# A minibinder on the loops of a peptidase M23 domain

The surface that this binder covers, on a bacterial peptidase M23 domain-containing protein, is made mostly of loops. One offers a ridge of aliphatic and aromatic side chains, another presents a histidine and a proline, and a group of charged residues completes the site.

Target sequence: MIKTGFLLVILFFNLGLGYRLPINALGRNSISSLKLTEIGEFGLLRKERPHVPAHLHTGIDIKRPTNNYQNEPIYPIFEGIVISKRQDGPYAQLIIEHGGDHKFWTVYEHISGIEVDLFDSVSTETKIARFMNRNELNKYGWQFDHFHFEILKVQPIKLKQNNLNPERLFSSYTLVAYTKEDLNKYFYDPLDFLEKHLN

The binder is a largely helical protein of 86 residues.

Starting sequence: SSSFFDDPDVDDSKLLQEKQLEELEVLIFSAEILAAEAAAGNEESLEILKKVVKAAVSLIEDIAENGGKELLEDSEEVQAFLKAIQ

Structure prediction before any mutation:
């Protein structure tokens, strides 16, 4: 019987096969570890802006879990494949396609330091990005001291490529969620989803 | 890398118009969804559709007035939208 090596392999595989929180909290398994911004709850009304009508918040805005302003990691919540990558300052974004019983998608926005490429396979142990560091927050604004996290029920909107963001192949339904009916048609409530799937 | 947007030689007005075009195309997709819901009898979707169409038209005008007319003309989605709202 392999004692030490077998235990390490089993522990590693088990940690990579289940759902885990997208942040570096102790154990990555308790929903109470997720701290949201004051306006970061799912379904809250977002006021209109120039060229953007009032709409509902399509995800949760997760605060950094520690005082690490250099390299606070962000992880996928489940194994998947990167299908869209945007490296556009404060609007940098990844979209990951997940399998299992049903396909679903996760969106990570206001991220930085993206470490994965299009069509990479990822696991819950893959550092995909980080929170913005202090230099980035000073440049873009401290309102971005979080990341926006969505869970989609349906395949994201296919985009045509452009010169500025050639790897951004898909968009979320953020500008489609104007009613609670549409919000729930396209999005899971991330806290409800994680509460159901974490153990 | 995200460092491309920190390059002082990048033309900020052209970068802005490309970002506006991306937002416009998503607004147009939103309008298509809301229109289908309104056609199915959803009165709330009809009222929101009016606001989304107004926002999309306003953004089109802003892009066109600031030298982005070719970007609009090259987008099949924008041209189909303009034809549909005539």
């Amino acid at each position: 019987m392999i004692k030490t090596g077998f235990l390490l392999v089993i522990l590693f595989f088990n940690l990579g096969l289940g759902y885990r929180l997208p942040i570096n909290a102790l154990g990555r398994n308790s929903i109470s570890s997720l701290k949201l911004t004051e306006i970061g709850e799912f379904g809250l009304l977002r006021k209109e802006r120039p060229h953007v009508p009032a709409h509902l918040h399509t995800g949760i805005d997760i605060k950094r879990p520690t005082n690490n302003y250099q390299n606070e990691p962000i992880y996928p919540i489940f194994e998947g494949i990167v299908i869209s990558k945007r490296q556009d300052g404060p609007y940098a974004q990844l979209i990951i396609e997940h399998g299992g019983d049903h396909k679903f998608w996760t969106v990570y926005e206001h991220i930085s330091g993206i470490e994965v490429d299009l069509f990479d396979s990822v696991s819950t142990e893959t550092k995909i990005a980080r929170f913005m560091n202090r230099n980035e927050l000073n440049k873009y604004g401290w309102q971005f001291d979080h990341f926006h996290f969505e869970i989609l029920k349906v395949q994201p909107i296919k985009l045509k490529q452009n010169n500025l963001n050639p790897e951004r192949l898909f968009s979320s339904y953020t500008l489609v969620a104007y009613t609670k009916e549409d919000l729930n048609k396209y999005f899971y409530d991330p806290l409800d989803f994680l509460e159901k799937h974490l153990n | 890398s995200s460092s491309f947007f920190d390059d002082p030689d990048v033309d900020d007005s052209k970068l802005l118009q490309e970002k506006q075009l991306e937002e416009l195309e998503v607004l147009i997709f939103s309008a298509e969804i809301l229109a289908a819901e309104a056609a199915a009898g959803n009165e709330e979707s009809l009222e929101i559709l009016k606001k989304v169409v107004k926002a999309a038209v306003s953004l089109i005008e802003d892009i066109a007035e600031n030298g982005g007319k070719e970007l609009l003309e090259d987008s099949e989605e924008v041209q189909a939208f303009l034809k549909a709202i005539q």

All structures and outcomes described here are computed predictions, and none has been measured. Each step mutates the parent, meaning the best design so far, and is compared with it.

Initially, binder helix 1 lies along target Y173, L175, V176 and Y178, while its K19 and E22 form salt bridges. Helix 2 rests on target H51, P53, Y178 and T179.

## 1. I33→Y

Carrying I33→Y, the binder is predicted to bind more weakly than the parent. In helix 1, I33 rests against target V176, whereas the tyrosine variant cannot be placed reliably on the target. A large ring with a polar tip may not fit this small nonpolar contact. Isoleucine stays.

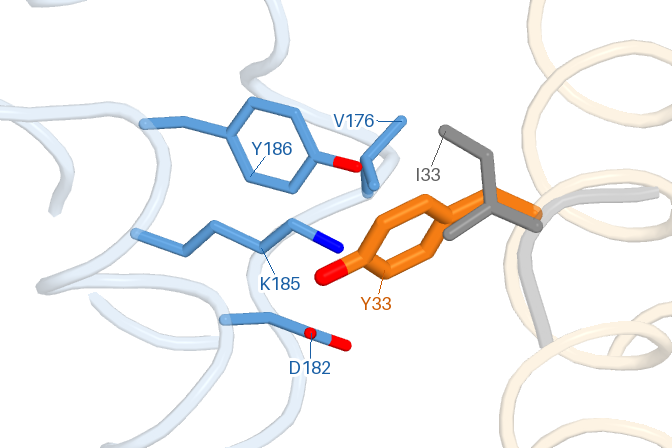
I33→Y laid onto the parent's pose, with the old side chain gray, the new one orange and target V176, D182, K185 and Y186 blue. Here and below, any dashes link polar atoms that lie close in one sampled model; the discussion ignores those that don't recur across predictions.

## 2. D62→E

With D62→E present, the binder's hold on the target is expected to stay about the same. D62 in helix 2 only grazes target H51. The longer glutamate reaches it with a hydrogen bond and the pose shifts, but an exposed bond may gain little over bonding to water. The parent is kept.

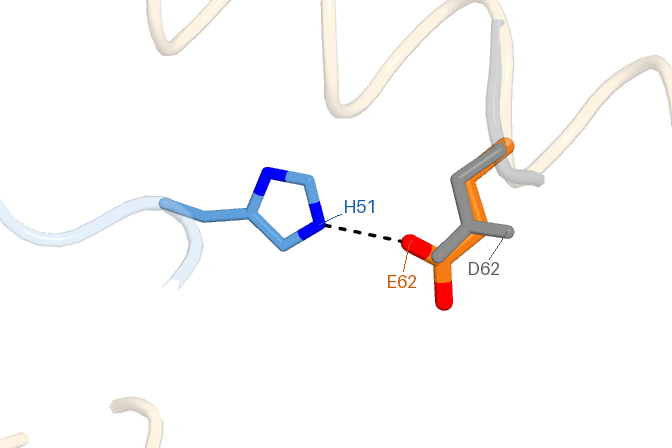
D62→E beside target H51.

## 3. E43→P

The E43→P variant is modelled to engage the target about as strongly as the parent does. Neither residue makes a lasting target contact from this position in helix 2. Proline often disrupts helices but seems tolerated here, although it is not carried forward.

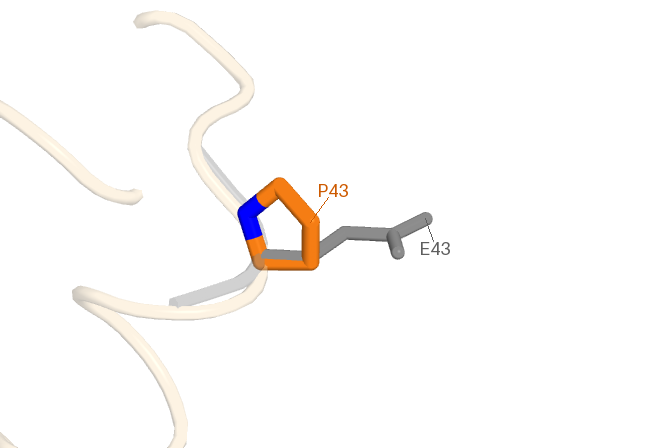
E43→P, with the parent laid onto the new pose and no target residue near enough to draw.

## 4. F29→I

Carrying F29→I, the binder is predicted to differ little from the parent. F29 in helix 1 lies against target I157 and Y173, and isoleucine keeps only I157. In the shifted pose, binder E37 gains a salt bridge to target K185, which may offset the loss. The parent stands.

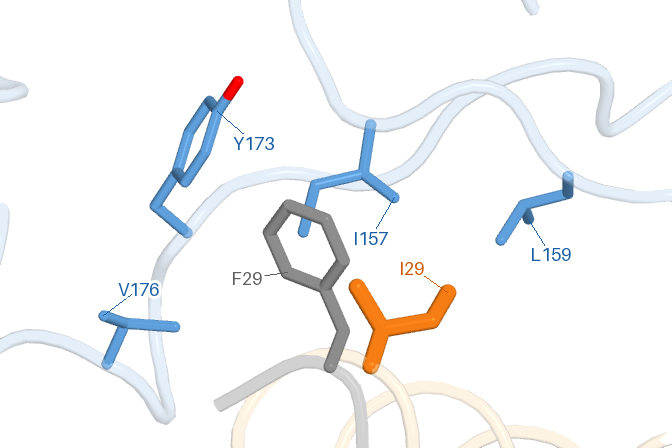
F29→I among target I157, L159, Y173 and V176.

## 5. F29→M and E77→A

With F29→M and E77→A present, the binder's hold is expected to change little. The pose shifts, and methionine likewise keeps target I157 but loses Y173. In helix 4, alanine gives up a marginal contact with target K160. Neither mutation is kept, but steps 4 and 5 suggest that binder position 29 does not need a ring.

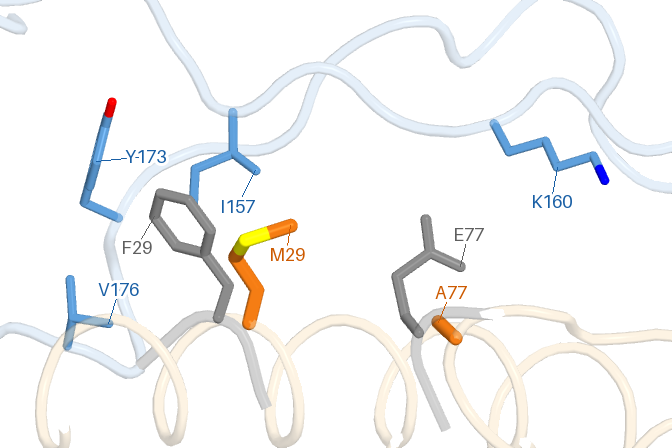
F29→M and E77→A with target I157, K160, Y173 and V176.

## 6. E22→N and V52→W

The variant with E22→N and V52→W is modelled to engage the target less strongly than the parent does. Binder E22 forms salt bridges with target R86 and R168 and a hydrogen bond with N165, while binder V52 in helix 2 meets target Y178. The variant has no dependable pose and is dropped. Asparagine lacks the charge to pair with the arginines, and tryptophan may crowd the tyrosine, so either mutation could be responsible.

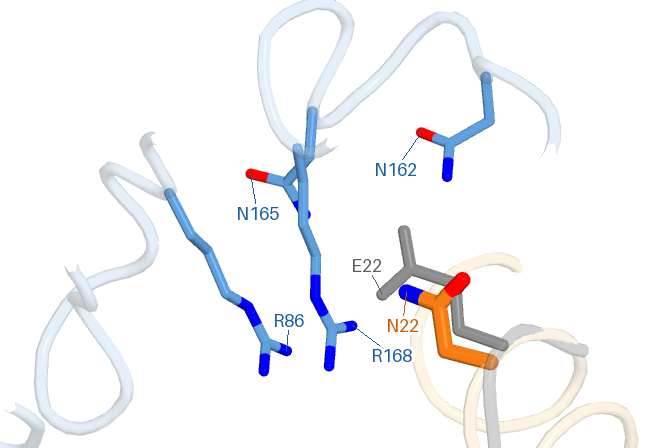
E22→N laid onto the parent's pose, near target R86, N162, N165 and R168.

## 7. S30→V

Carrying S30→V, the binder is predicted to bind more weakly than the parent. S30 in helix 1 hydrogen-bonds to the backbone of target L175 and touches V176. With valine, no convincing placement emerges, perhaps because its side chain cannot satisfy the target's polar backbone. The mutation is set aside.

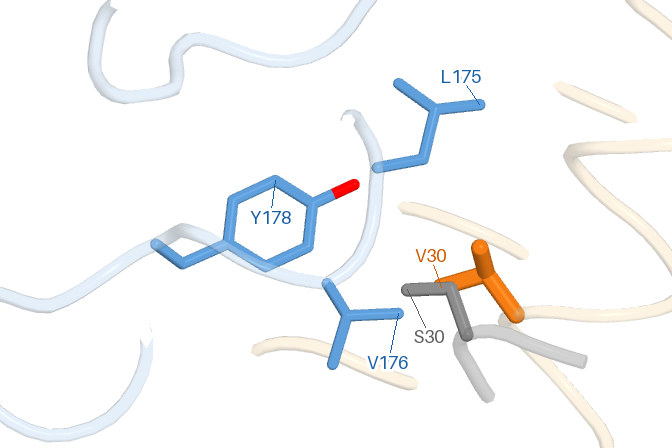
S30→V facing target L175, V176 and Y178.

## 8. S30→H

With S30→H present, the binder's hold is expected to tighten. In place of serine's bond to target L175, histidine hydrogen-bonds to the T174 backbone and to Y178, and nestles against T174, V176 and Y178. Unlike valine, it combines added surface with hydrogen bonding, which probably suits this partly polar site.

The pose shifts: binder V26 and L27 leave target L175, while binder S1, S3 and F4 reach target H146, H55 and Y173, respectively. This variant becomes the parent.

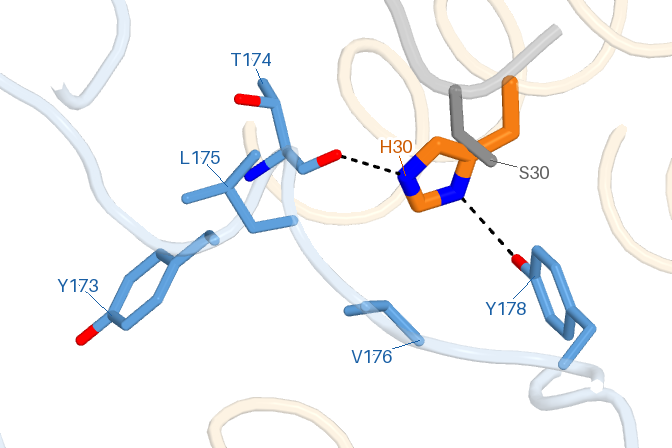
S30→H with target Y173, T174, L175, V176 and Y178.

## 9. D9→G and E23→H

The variant with D9→G and E23→H is modelled to engage the target more strongly than the parent does. In helix 1, E23 has no stable partner, but H23 hydrogen-bonds to the backbone of target H51. Binder loop position 9 makes no lasting contact in either form.

As the pose shifts, binder P8 meets target I39 and the backbone of binder V10 bonds to target R49. The S1, S3 and F4 contacts disappear, and binder K19 nears the like charge of target R86. Glycine may let the loop bend into place, but its effect cannot be separated from the histidine's. Both are carried forward.

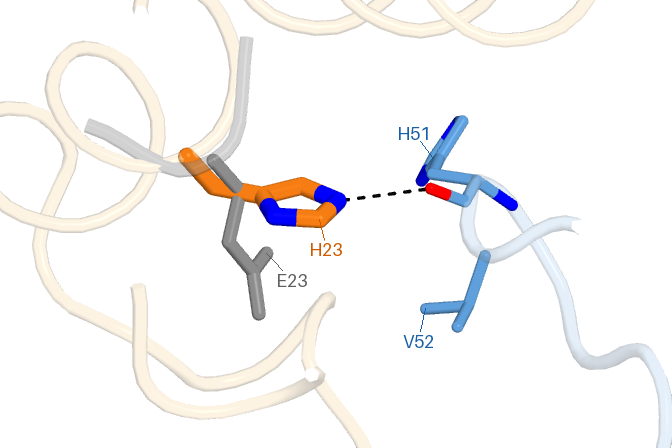
E23→H beside target H51 and V52.

## 10. L16→T and K19→Q

Carrying L16→T and K19→Q, the binder is predicted to bind much as the parent does. Loop position 16 has no regular target contact before or after. Glutamine gives up K19's salt bridge to target D88 but also removes a positive charge near target R86, and these effects may cancel. The backbone of binder F5 gains a bond to target R49. The parent is retained.

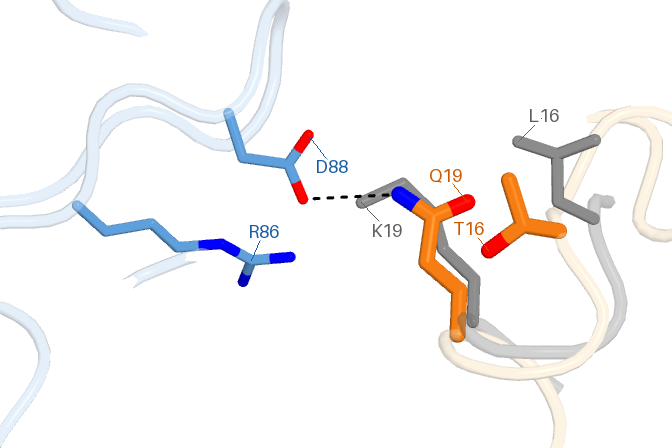
K19→Q and L16→T with target R86 and D88.

## 11. L27→I

With L27→I present, the binder's hold is expected to loosen greatly. L27 in helix 1 only brushes target H51, P53 and Y178, and isoleucine still brushes H51 and Y178, a difference too small to explain the result.

The wider pose changes, however. Binder P8 leaves target I39, V10 trades target R49 for P90 and Y140, and K19 switches from target D88 to E109. Branching close to the backbone may alter how the helix sits. Leucine stays.

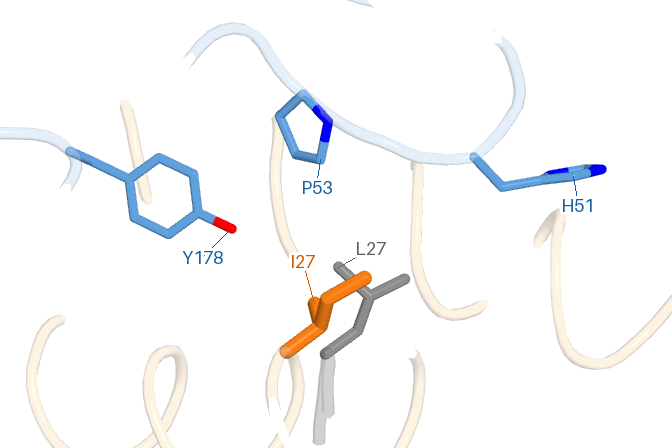
L27→I near target H51, P53 and Y178.

## 12. F5→H and K51→L

The variant with F5→H and K51→L is modelled to engage the target far less strongly than the parent does. Binder loop position 5 lacks a consistent contact in either form, and binder position 51 in helix 2 still just skims target P53. Binder V10 loses its backbone bond to target R49, while binder L59 gains one to target H51. These contacts do not account for so large a drop, and neither mutation is kept.

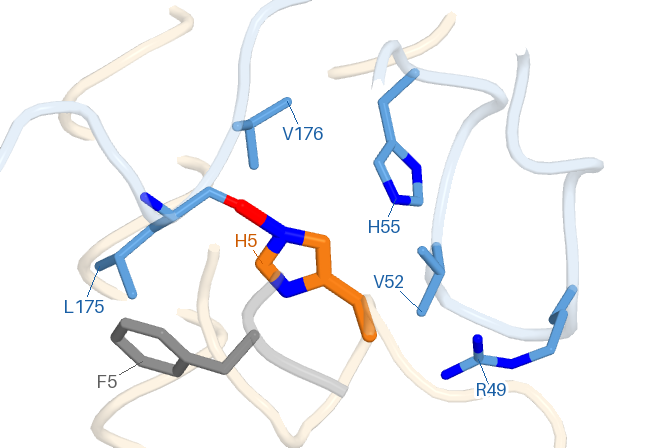
F5→H, with the parent laid onto the new pose, near target R49, V52, H55, L175 and V176.

## 13. F5→Y

Carrying F5→Y, the binder is predicted to bind more weakly than the parent. Neither ring holds a steady target contact, yet the bond from binder V10 to target R49 is again lost. A more polar ring may unsettle the binder's loop, an inference that also fits step 12. Phenylalanine remains.

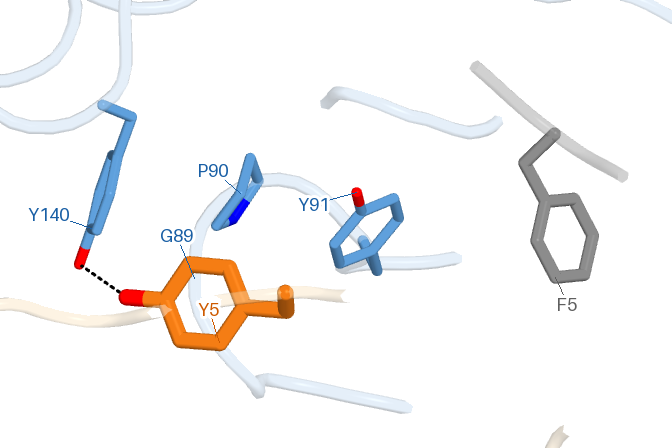
F5→Y, with the parent laid onto the new pose, near target G89, P90, Y91 and Y140.

## 14. V10→S and L59→H

With V10→S and L59→H present, the binder's hold is expected to loosen sharply. In the parent, the V10 backbone bonds to target R49, and L59 in helix 2 leans on target H51. The variant finds no reliable pose and is discarded. Both mutations make a nonpolar side chain polar, which might disturb the loop, the helix packing or both.

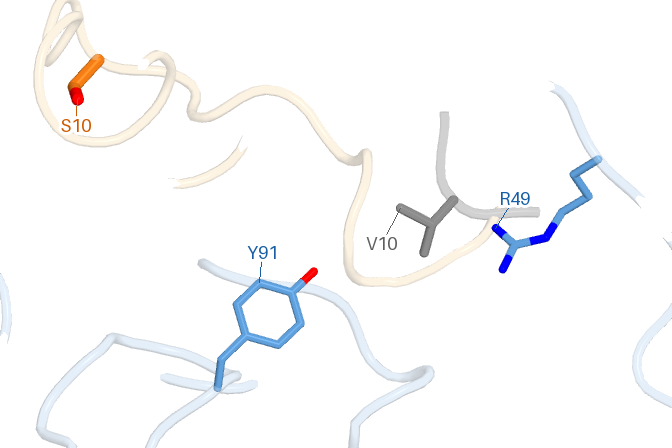
V10→S laid onto the parent's pose, beside target R49 and Y91.

## 15. L34→F

The L34→F variant is modelled to engage the target about as strongly as the parent does. Either side chain reaches from helix 1 to target Y178. Binder F4 and V10 gain contacts with target Y91 and F144, but binder I33 loses target V176, and one close pairing of acidic residues replaces another. The changes seem to balance, and the parent stands.

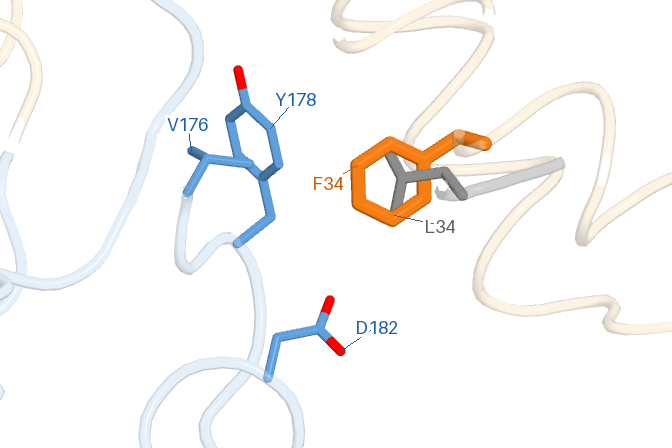
L34→F with target V176, Y178 and D182.

## 16. D12→V

Carrying D12→V, the binder is predicted to bind more strongly than the parent. In the binder's loop, D12 hovers at the edge of target P50, H51 and V52. Valine settles against H51, and binder F4 gains contact with target Y91. A small nonpolar side chain probably covers the histidine more readily than a carboxylate, which is costly to remove from water. The mutation is kept.

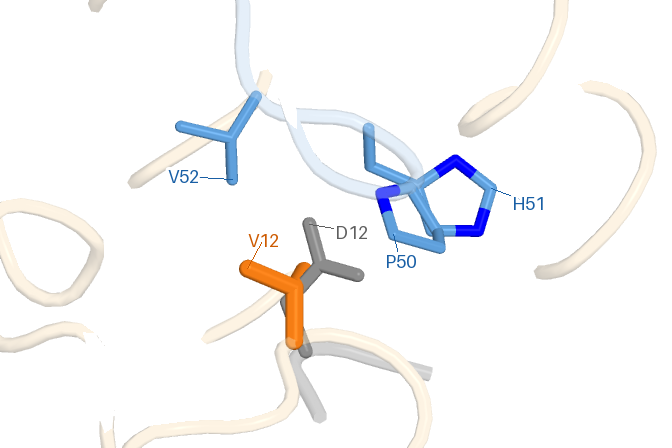
D12→V beside target P50, H51 and V52.

## What the target wants from a binder

The best design of the series combines D9→G, D12→V, E23→H and S30→H, and is predicted to bind far better than the start.

Final sequence: SSSFFDDPGVDVSKLLQEKQLEHLEVLIFHAEILAAEAAAGNEESLEILKKVVKAAVSLIEDIAENGGKELLEDSEEVQAFLKAIQ

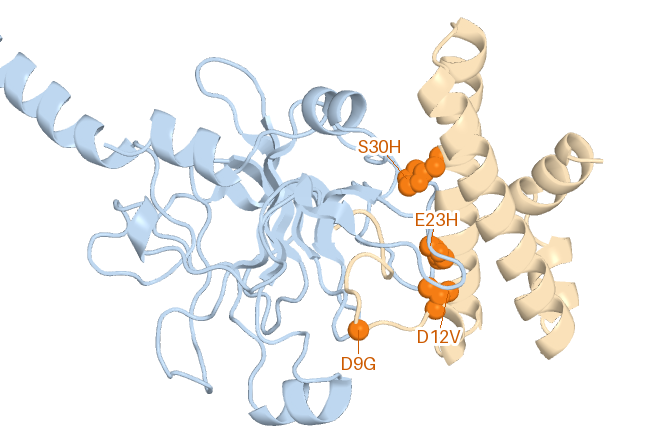
The final complex, with the target pale blue, the binder pale orange and the side chains that differ from the start as orange spheres.

The predictions favor a binder that holds two target loops. Along target Y173 to Y178, they favor a histidine at binder position 30 that both packs and hydrogen-bonds, surrounded by nonpolar residues at 29, 33, 34, 48 and 52. Positions 29 and 34 tolerate other nonpolar shapes. Around target H51 and P53, the favored binder has V12, L27, A55 and L59 for packing, and H23, tested only with G9, for a bond to the target's backbone. An acidic residue at binder position 22 complements target R86 and R168, and the backbones of binder F5 and V10 bond to target R49.

The predictions disfavor tyrosine at binder positions 5 and 33, isoleucine at 27 and valine at 30. They also disfavor three pairs whose members are not tested separately: N22 with W52, H5 with L51, and S10 with H59. Even residues with little direct contact deserve caution, since small changes there can accompany the loss of contacts elsewhere.